Interviewer: The target is UDP-glucose 4-epimerase, with this sequence: MKRLSSTPKALEVVTMLEDKFGRLMFYQAGGCCEGTQPQCFEEGGFYLRTGDVCIGQIKDFKFWIDKDLFEYWKFSHFELDVVDGFGPGGFSLETPYGKTFKVNYTLFSPDELDQLEPISRFGED

The starting design is a 65-residue minibinder: GEADRLIRYFEGFRRLYERSRPSPIRRELAEFRLRAFRRAAREAGNERLLRLIAEAARDPFPELR

Where do they meet?

Designer: The site centres on a glycine-rich target loop running from F86 to P96, and a neighbouring patch that includes Y27, F46, Y47 and D52. Binder helix 1 reaches both, while helix 2 lies along the loop. All structures and binding effects here are computed, not measured in a laboratory.

Interviewer: What does R5I+R19F+A30M do to the starting design?

Designer: It is predicted to weaken binding greatly. Binder R19, in helix 1, originally hydrogen-bonds to target Y27 and the Y47 backbone and forms a salt bridge with D52. Binder A30 touches target F91, while R5 has no lasting partner. The variant cannot be placed reliably. A phenylalanine side chain cannot make arginine's polar bonds, a plausible cost, but the three effects are not separated.

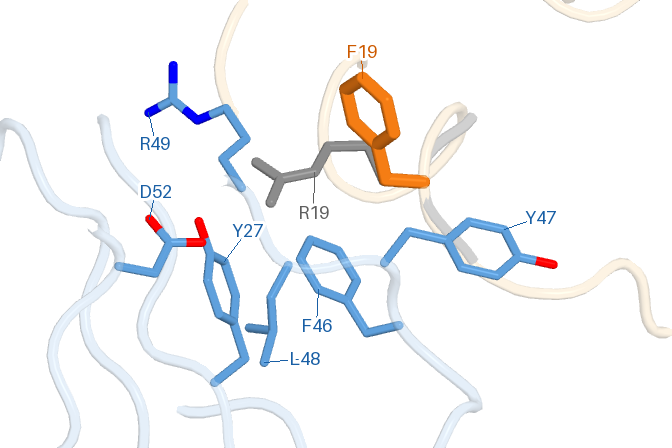
R19F is shown with the old side chain gray, the new one orange, and target residues including Y27, Y47 and D52 blue. Each close-up shows one of several predicted models, with close polar atoms joined by dashes; the text goes by what most predictions agree on, which may be fewer bonds.

Interviewer: What about R19K alone?

Designer: Predicted affinity decreases, so the start remains the running best. Lysine still touches target F46 and keeps the backbone-to-backbone bond with Y47, but loses the other Y47 bond, the Y27 hydrogen bond and the D52 salt bridge. Positive charge alone seems insufficient without arginine's longer, branched hydrogen-bonding tip.

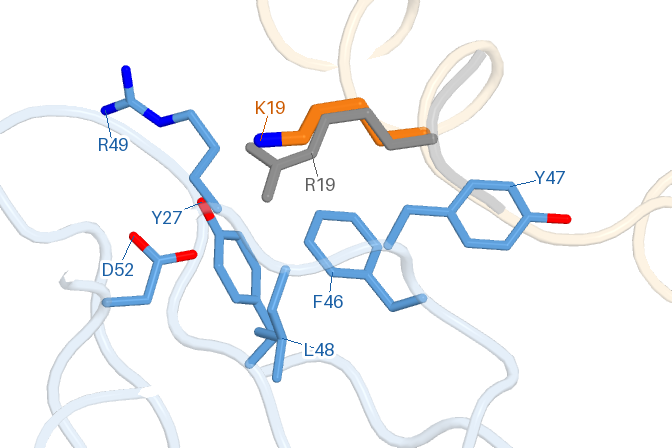
R19K is shown among target Y27, F46, Y47, R49 and D52.

Interviewer: And R33V, in helix 2?

Designer: This is predicted to strengthen binding, and it becomes the running best. Arginine's hydrogen bonds to the target backbone at G87, G89 and G90 give way to valine resting against F91. Binder I25, L29 and F32 gain contacts with target E42, S92 and P96 respectively, though binder L16 leaves target Y27. A compact nonpolar side chain may let the helix settle better against the loop.

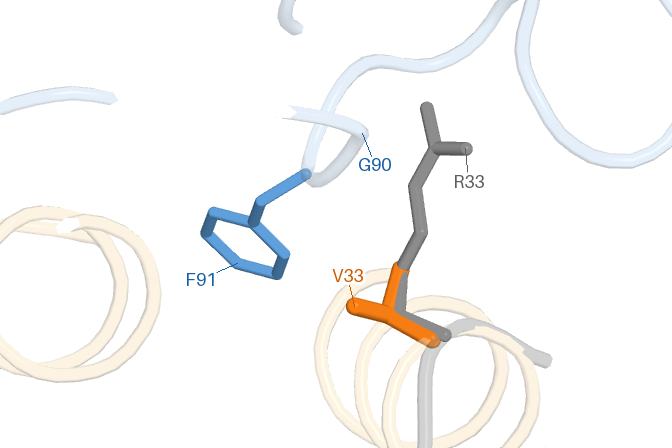
R33V is shown beside target G90 and F91, with the old binder laid onto the new pose.

Interviewer: With V33 in place, how does R8E+F13D+Y17R fare?

Designer: Predicted affinity drops sharply, and the design is set aside. In the running best, binder R8 forms a salt bridge with target E34, while binder F13 and Y17 lean on target F91. No dependable arrangement emerges for the variant. Repulsion from E34 and new charges beside a hydrophobic ring could both contribute.

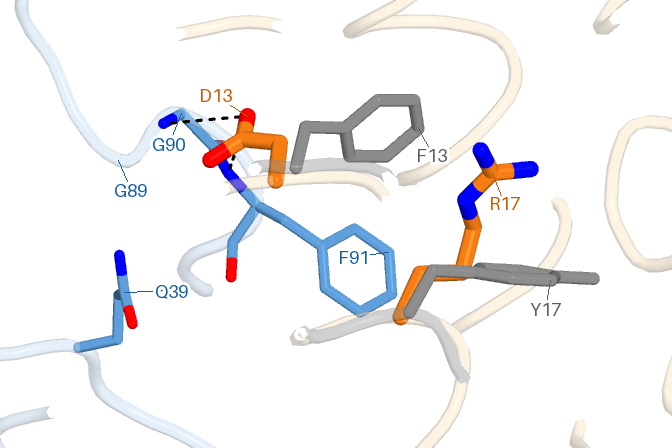
F13D and Y17R are shown with target Q39, G89, G90 and F91.

Interviewer: What happens with A30I?

Designer: Binding is predicted to weaken greatly, so alanine stays. Both side chains only graze target F91 from helix 2. The losses appear elsewhere: binder R5 and Y9 lose their packing against target E34, and binder L29 against target L93. The bulkier, branched residue may shift how the whole binder sits.

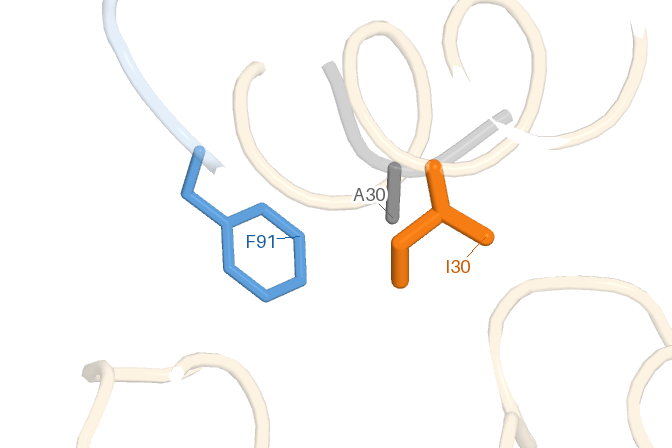
A30I is shown next to target F91.

Interviewer: How about I25T+F37Y+A40Q?

Designer: Predicted affinity is about the same, and none of these helix 2 substitutions is kept. Binder T25 retains contact with target F21 and E42 and adds a hydrogen bond to E42. Binder Y37 bonds to the target G89 backbone, where F37 only brushes P88, and Q40 reaches target F86, which alanine does not. Binder L16 regains target Y27, but L29 loses target L93. Extra hydrogen bonds need not pay, perhaps because they replace bonds to water.

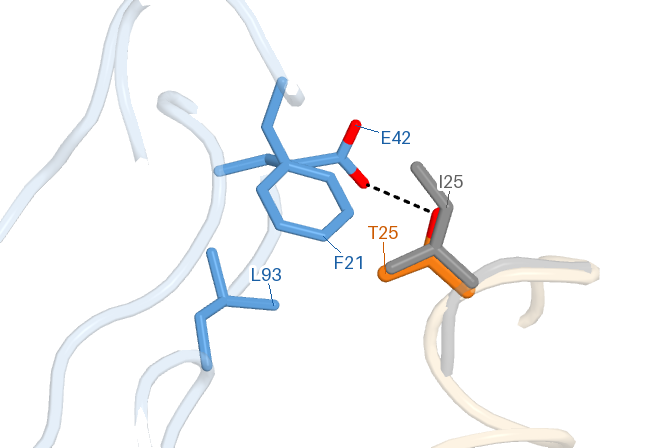
I25T is shown with target F21, E42 and L93.

Interviewer: And Y9D+I25V+A40R?

Designer: Predicted affinity increases, and all three join V33 in the running best. In helix 1, D9 keeps tyrosine's contact with target P88 but not with E34. Binder V25 touches target F21 and E42 as isoleucine does, and R40 newly lies against target F86. Binder V33 also gains target G90, while R5 loses its packing and salt bridge with target E34. Arginine against an aromatic ring can be favorable, but no single substitution can take the credit.

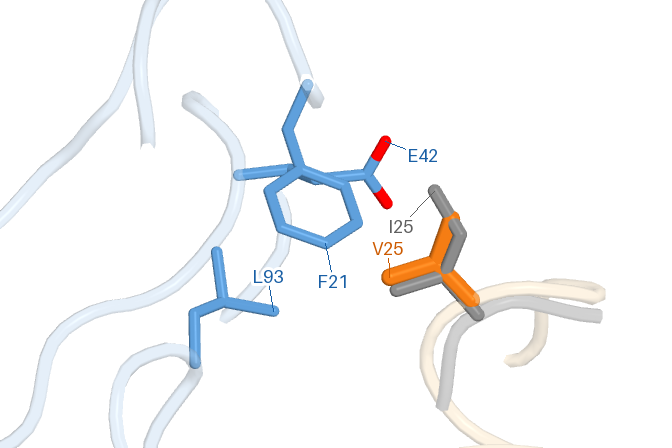
I25V is shown with target F21, E42 and L93.

Interviewer: From there, what does L6Q+F32Y+P60V do?

Designer: It leaves predicted binding essentially unchanged and is not carried forward. Binder positions 6 and 60 have no persistent target contact before or after. In helix 2, Y32 lies over target T95 and P96 just as phenylalanine does, suggesting that either ring fits.

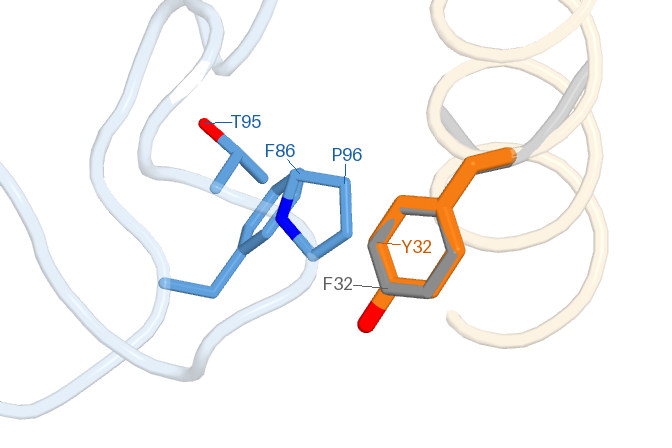
F32Y is shown near target F86, T95 and P96.

Interviewer: What about F61M?

Designer: Predicted affinity hardly moves, so F61 stays. This position is in a loop near the binder's C-terminus, and neither side chain engages the target steadily.

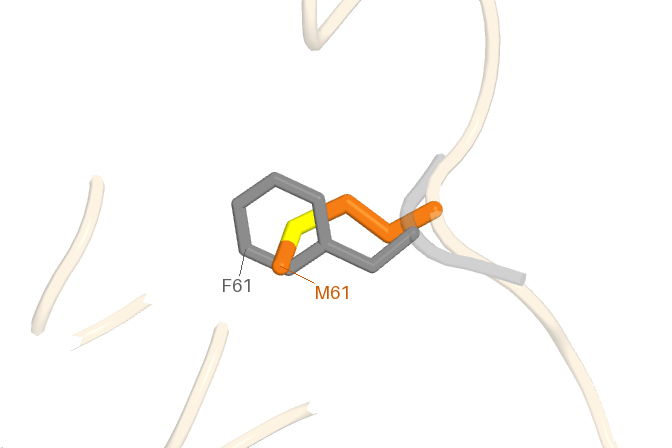
F61M is shown with no target residue close enough to draw.

Interviewer: How does L16M+R26K+L29V compare?

Designer: It is predicted to weaken binding substantially and is dropped. Binder M16 keeps leucine's contacts with target Q39, F46 and F91 and adds A29 and F41, while K26 meets target F91 more fully than arginine. Helix 2 also gains contacts with target F86, G87 and G89. However, binder V29 keeps only target F91 and P96, losing S92 and L93. Binder R19 loses its bond to target Y27, and V33 leaves target G90. Those losses may outweigh the gains, though the responsible substitution is unclear.

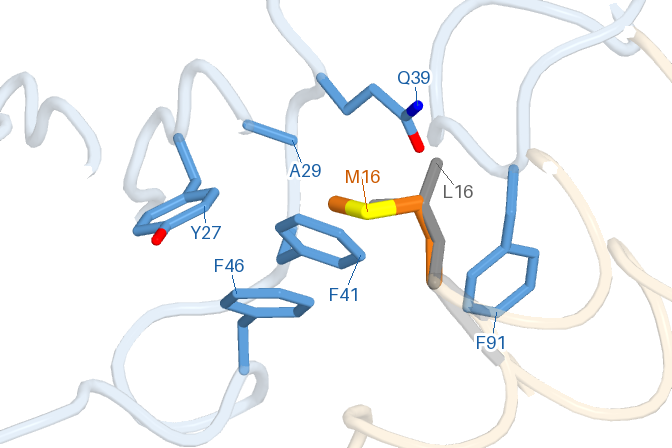
L16M is shown among target Y27, A29, Q39, F41, F46 and F91.

Interviewer: And R65Q?

Designer: No appreciable change in binding is predicted, and the running best stands. The binder's terminal residue has no stable target partner as either arginine or glutamine.

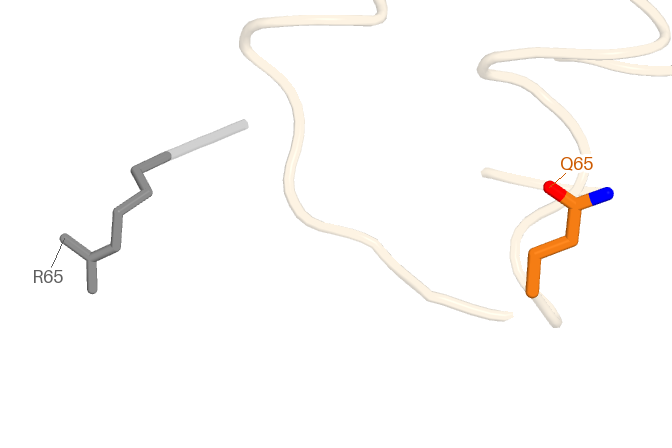
R65Q is shown with the old binder laid onto the new pose and no target residue near enough to draw.

Interviewer: What does A36E do?

Designer: Predicted affinity stays level, and alanine is retained. Both residues touch target F86 from helix 2. There seems to be room for a longer, charged side chain, but it finds no new partner.

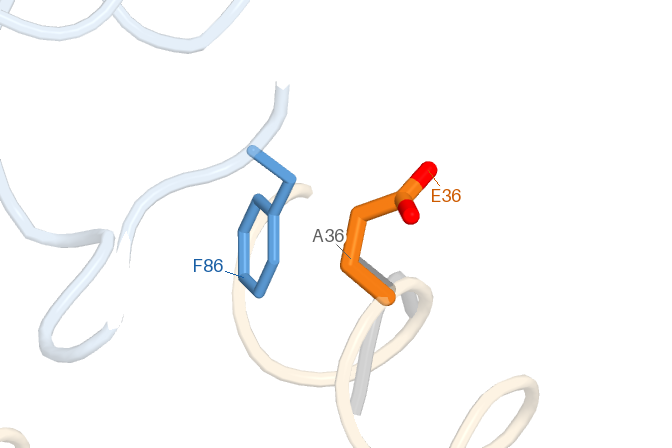
A36E is shown beside target F86.

Interviewer: What about F13M+L16R+R40V?

Designer: A large decrease in affinity is predicted, so none is kept. Each position retains its target neighbours: F91 for binder 13, Q39, F46 and F91 for 16, and F86 for 40. Elsewhere, binder S20 loses target F91, and L29 loses target L93. These contacts do not fully explain the size of the drop. Burying arginine's charge at position 16 may be costly, but that effect is not isolated.

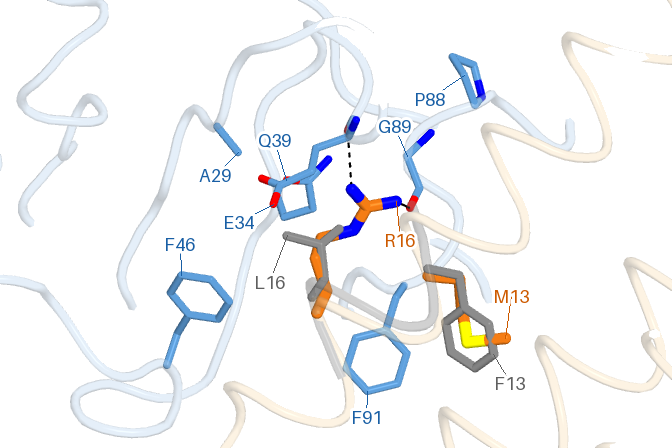
L16R and F13M are shown with target residues including Q39, F46, P88 and F91.

Interviewer: How does F32M+V33Q+R65W fare?

Designer: Binding is predicted to be far weaker, and the running best is unchanged. Beforehand, binder F32 covers target T95 and P96, V33 sits against target G90 and F91, and R65 has no regular contact. The variant's placement is too uncertain to describe. Losing a ring and adding a longer, polar neighbour could spoil helix 2's fit against the loop.

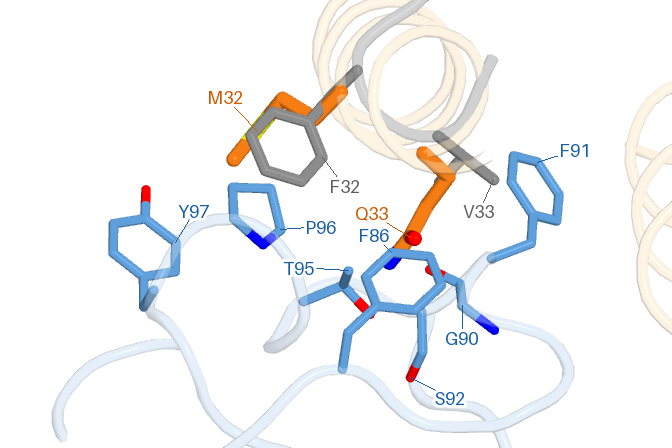
V33Q and F32M are shown near target F86, G90, F91, T95 and P96, with the variant laid onto the earlier design's pose.

Interviewer: And F32M by itself?

Designer: Predicted affinity decreases, so F32 stays. Methionine still reaches target T95 and P96, but binder D9, V25 and R40 lose target P88, E42 and F86 respectively. Since tyrosine is tolerated here, a rigid ring may help hold the binder in position. The loss is smaller than with F32M+V33Q+R65W, implying a further cost from those other substitutions, more likely V33Q at the interface.

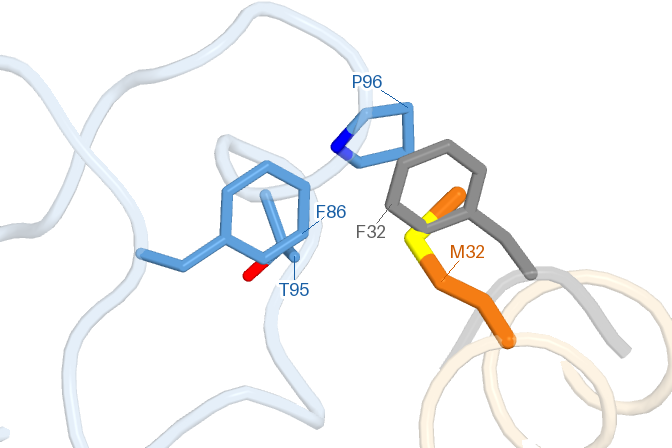
F32M is shown with target F86, T95 and P96.

Interviewer: What happens with R27K?

Designer: Predicted binding is much the same, and the substitution is not adopted. Although position 27 belongs to binder helix 2, neither residue there makes sustained contact with the target.

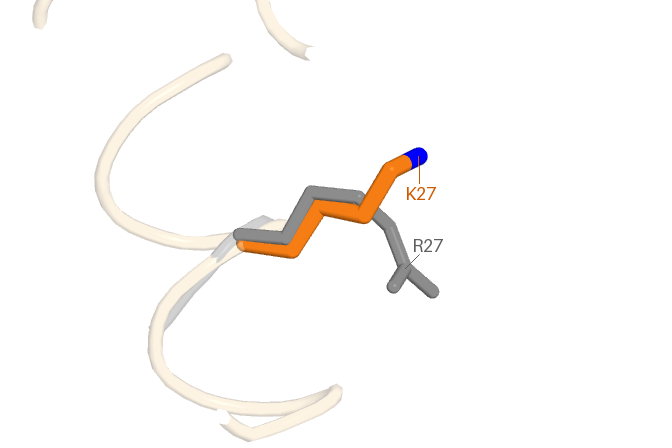
R27K is shown with no target residue within drawing range.

Interviewer: Which design is best overall?

Designer: The one carrying Y9D+I25V+R33V+A40R. It is predicted to bind far more strongly than the start, with a confidently modelled interface.

Its sequence is: GEADRLIRDFEGFRRLYERSRPSPVRRELAEFVLRAFRRRAREAGNERLLRLIAEAARDPFPELR

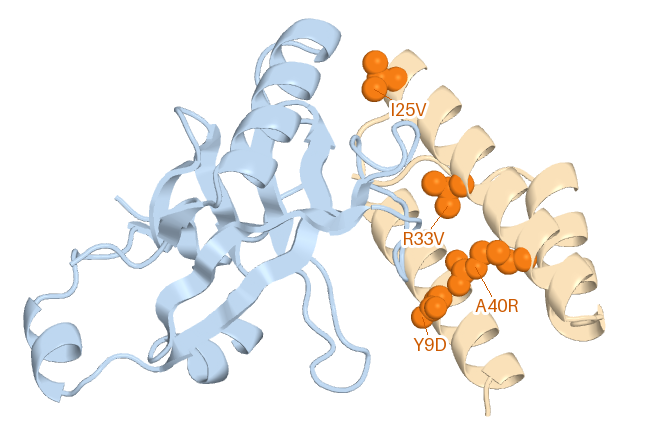
The whole final complex is shown with the target pale blue, the binder pale orange, and side chains that differ from the start as orange spheres.

Interviewer: What does this target want from a binder?

Designer: The predictions favor a largely nonpolar cradle around target F91, built from binder F13, L16, Y17, L29 and a compact V33, with a small alanine at 30. They favor arginine at binder 19 to reach target Y27, Y47 and D52, and an aromatic ring at 32 over target T95 and P96. Binder R21 adds bonds to the target backbone at G44 and G45, though no substitution tests it. Binder D9, V25 and R40, against target P88, F21 and F86 respectively, are favored as a set.

The predictions argue against isoleucine at binder 30, lysine at 19 and methionine at 32. With less certainty, because the substitutions come in groups, they also disfavor charges at 13, 16 and 17 and a shorter side chain at 29. Substitutions away from the interface do little, and extra contacts alone are no sign of higher predicted affinity.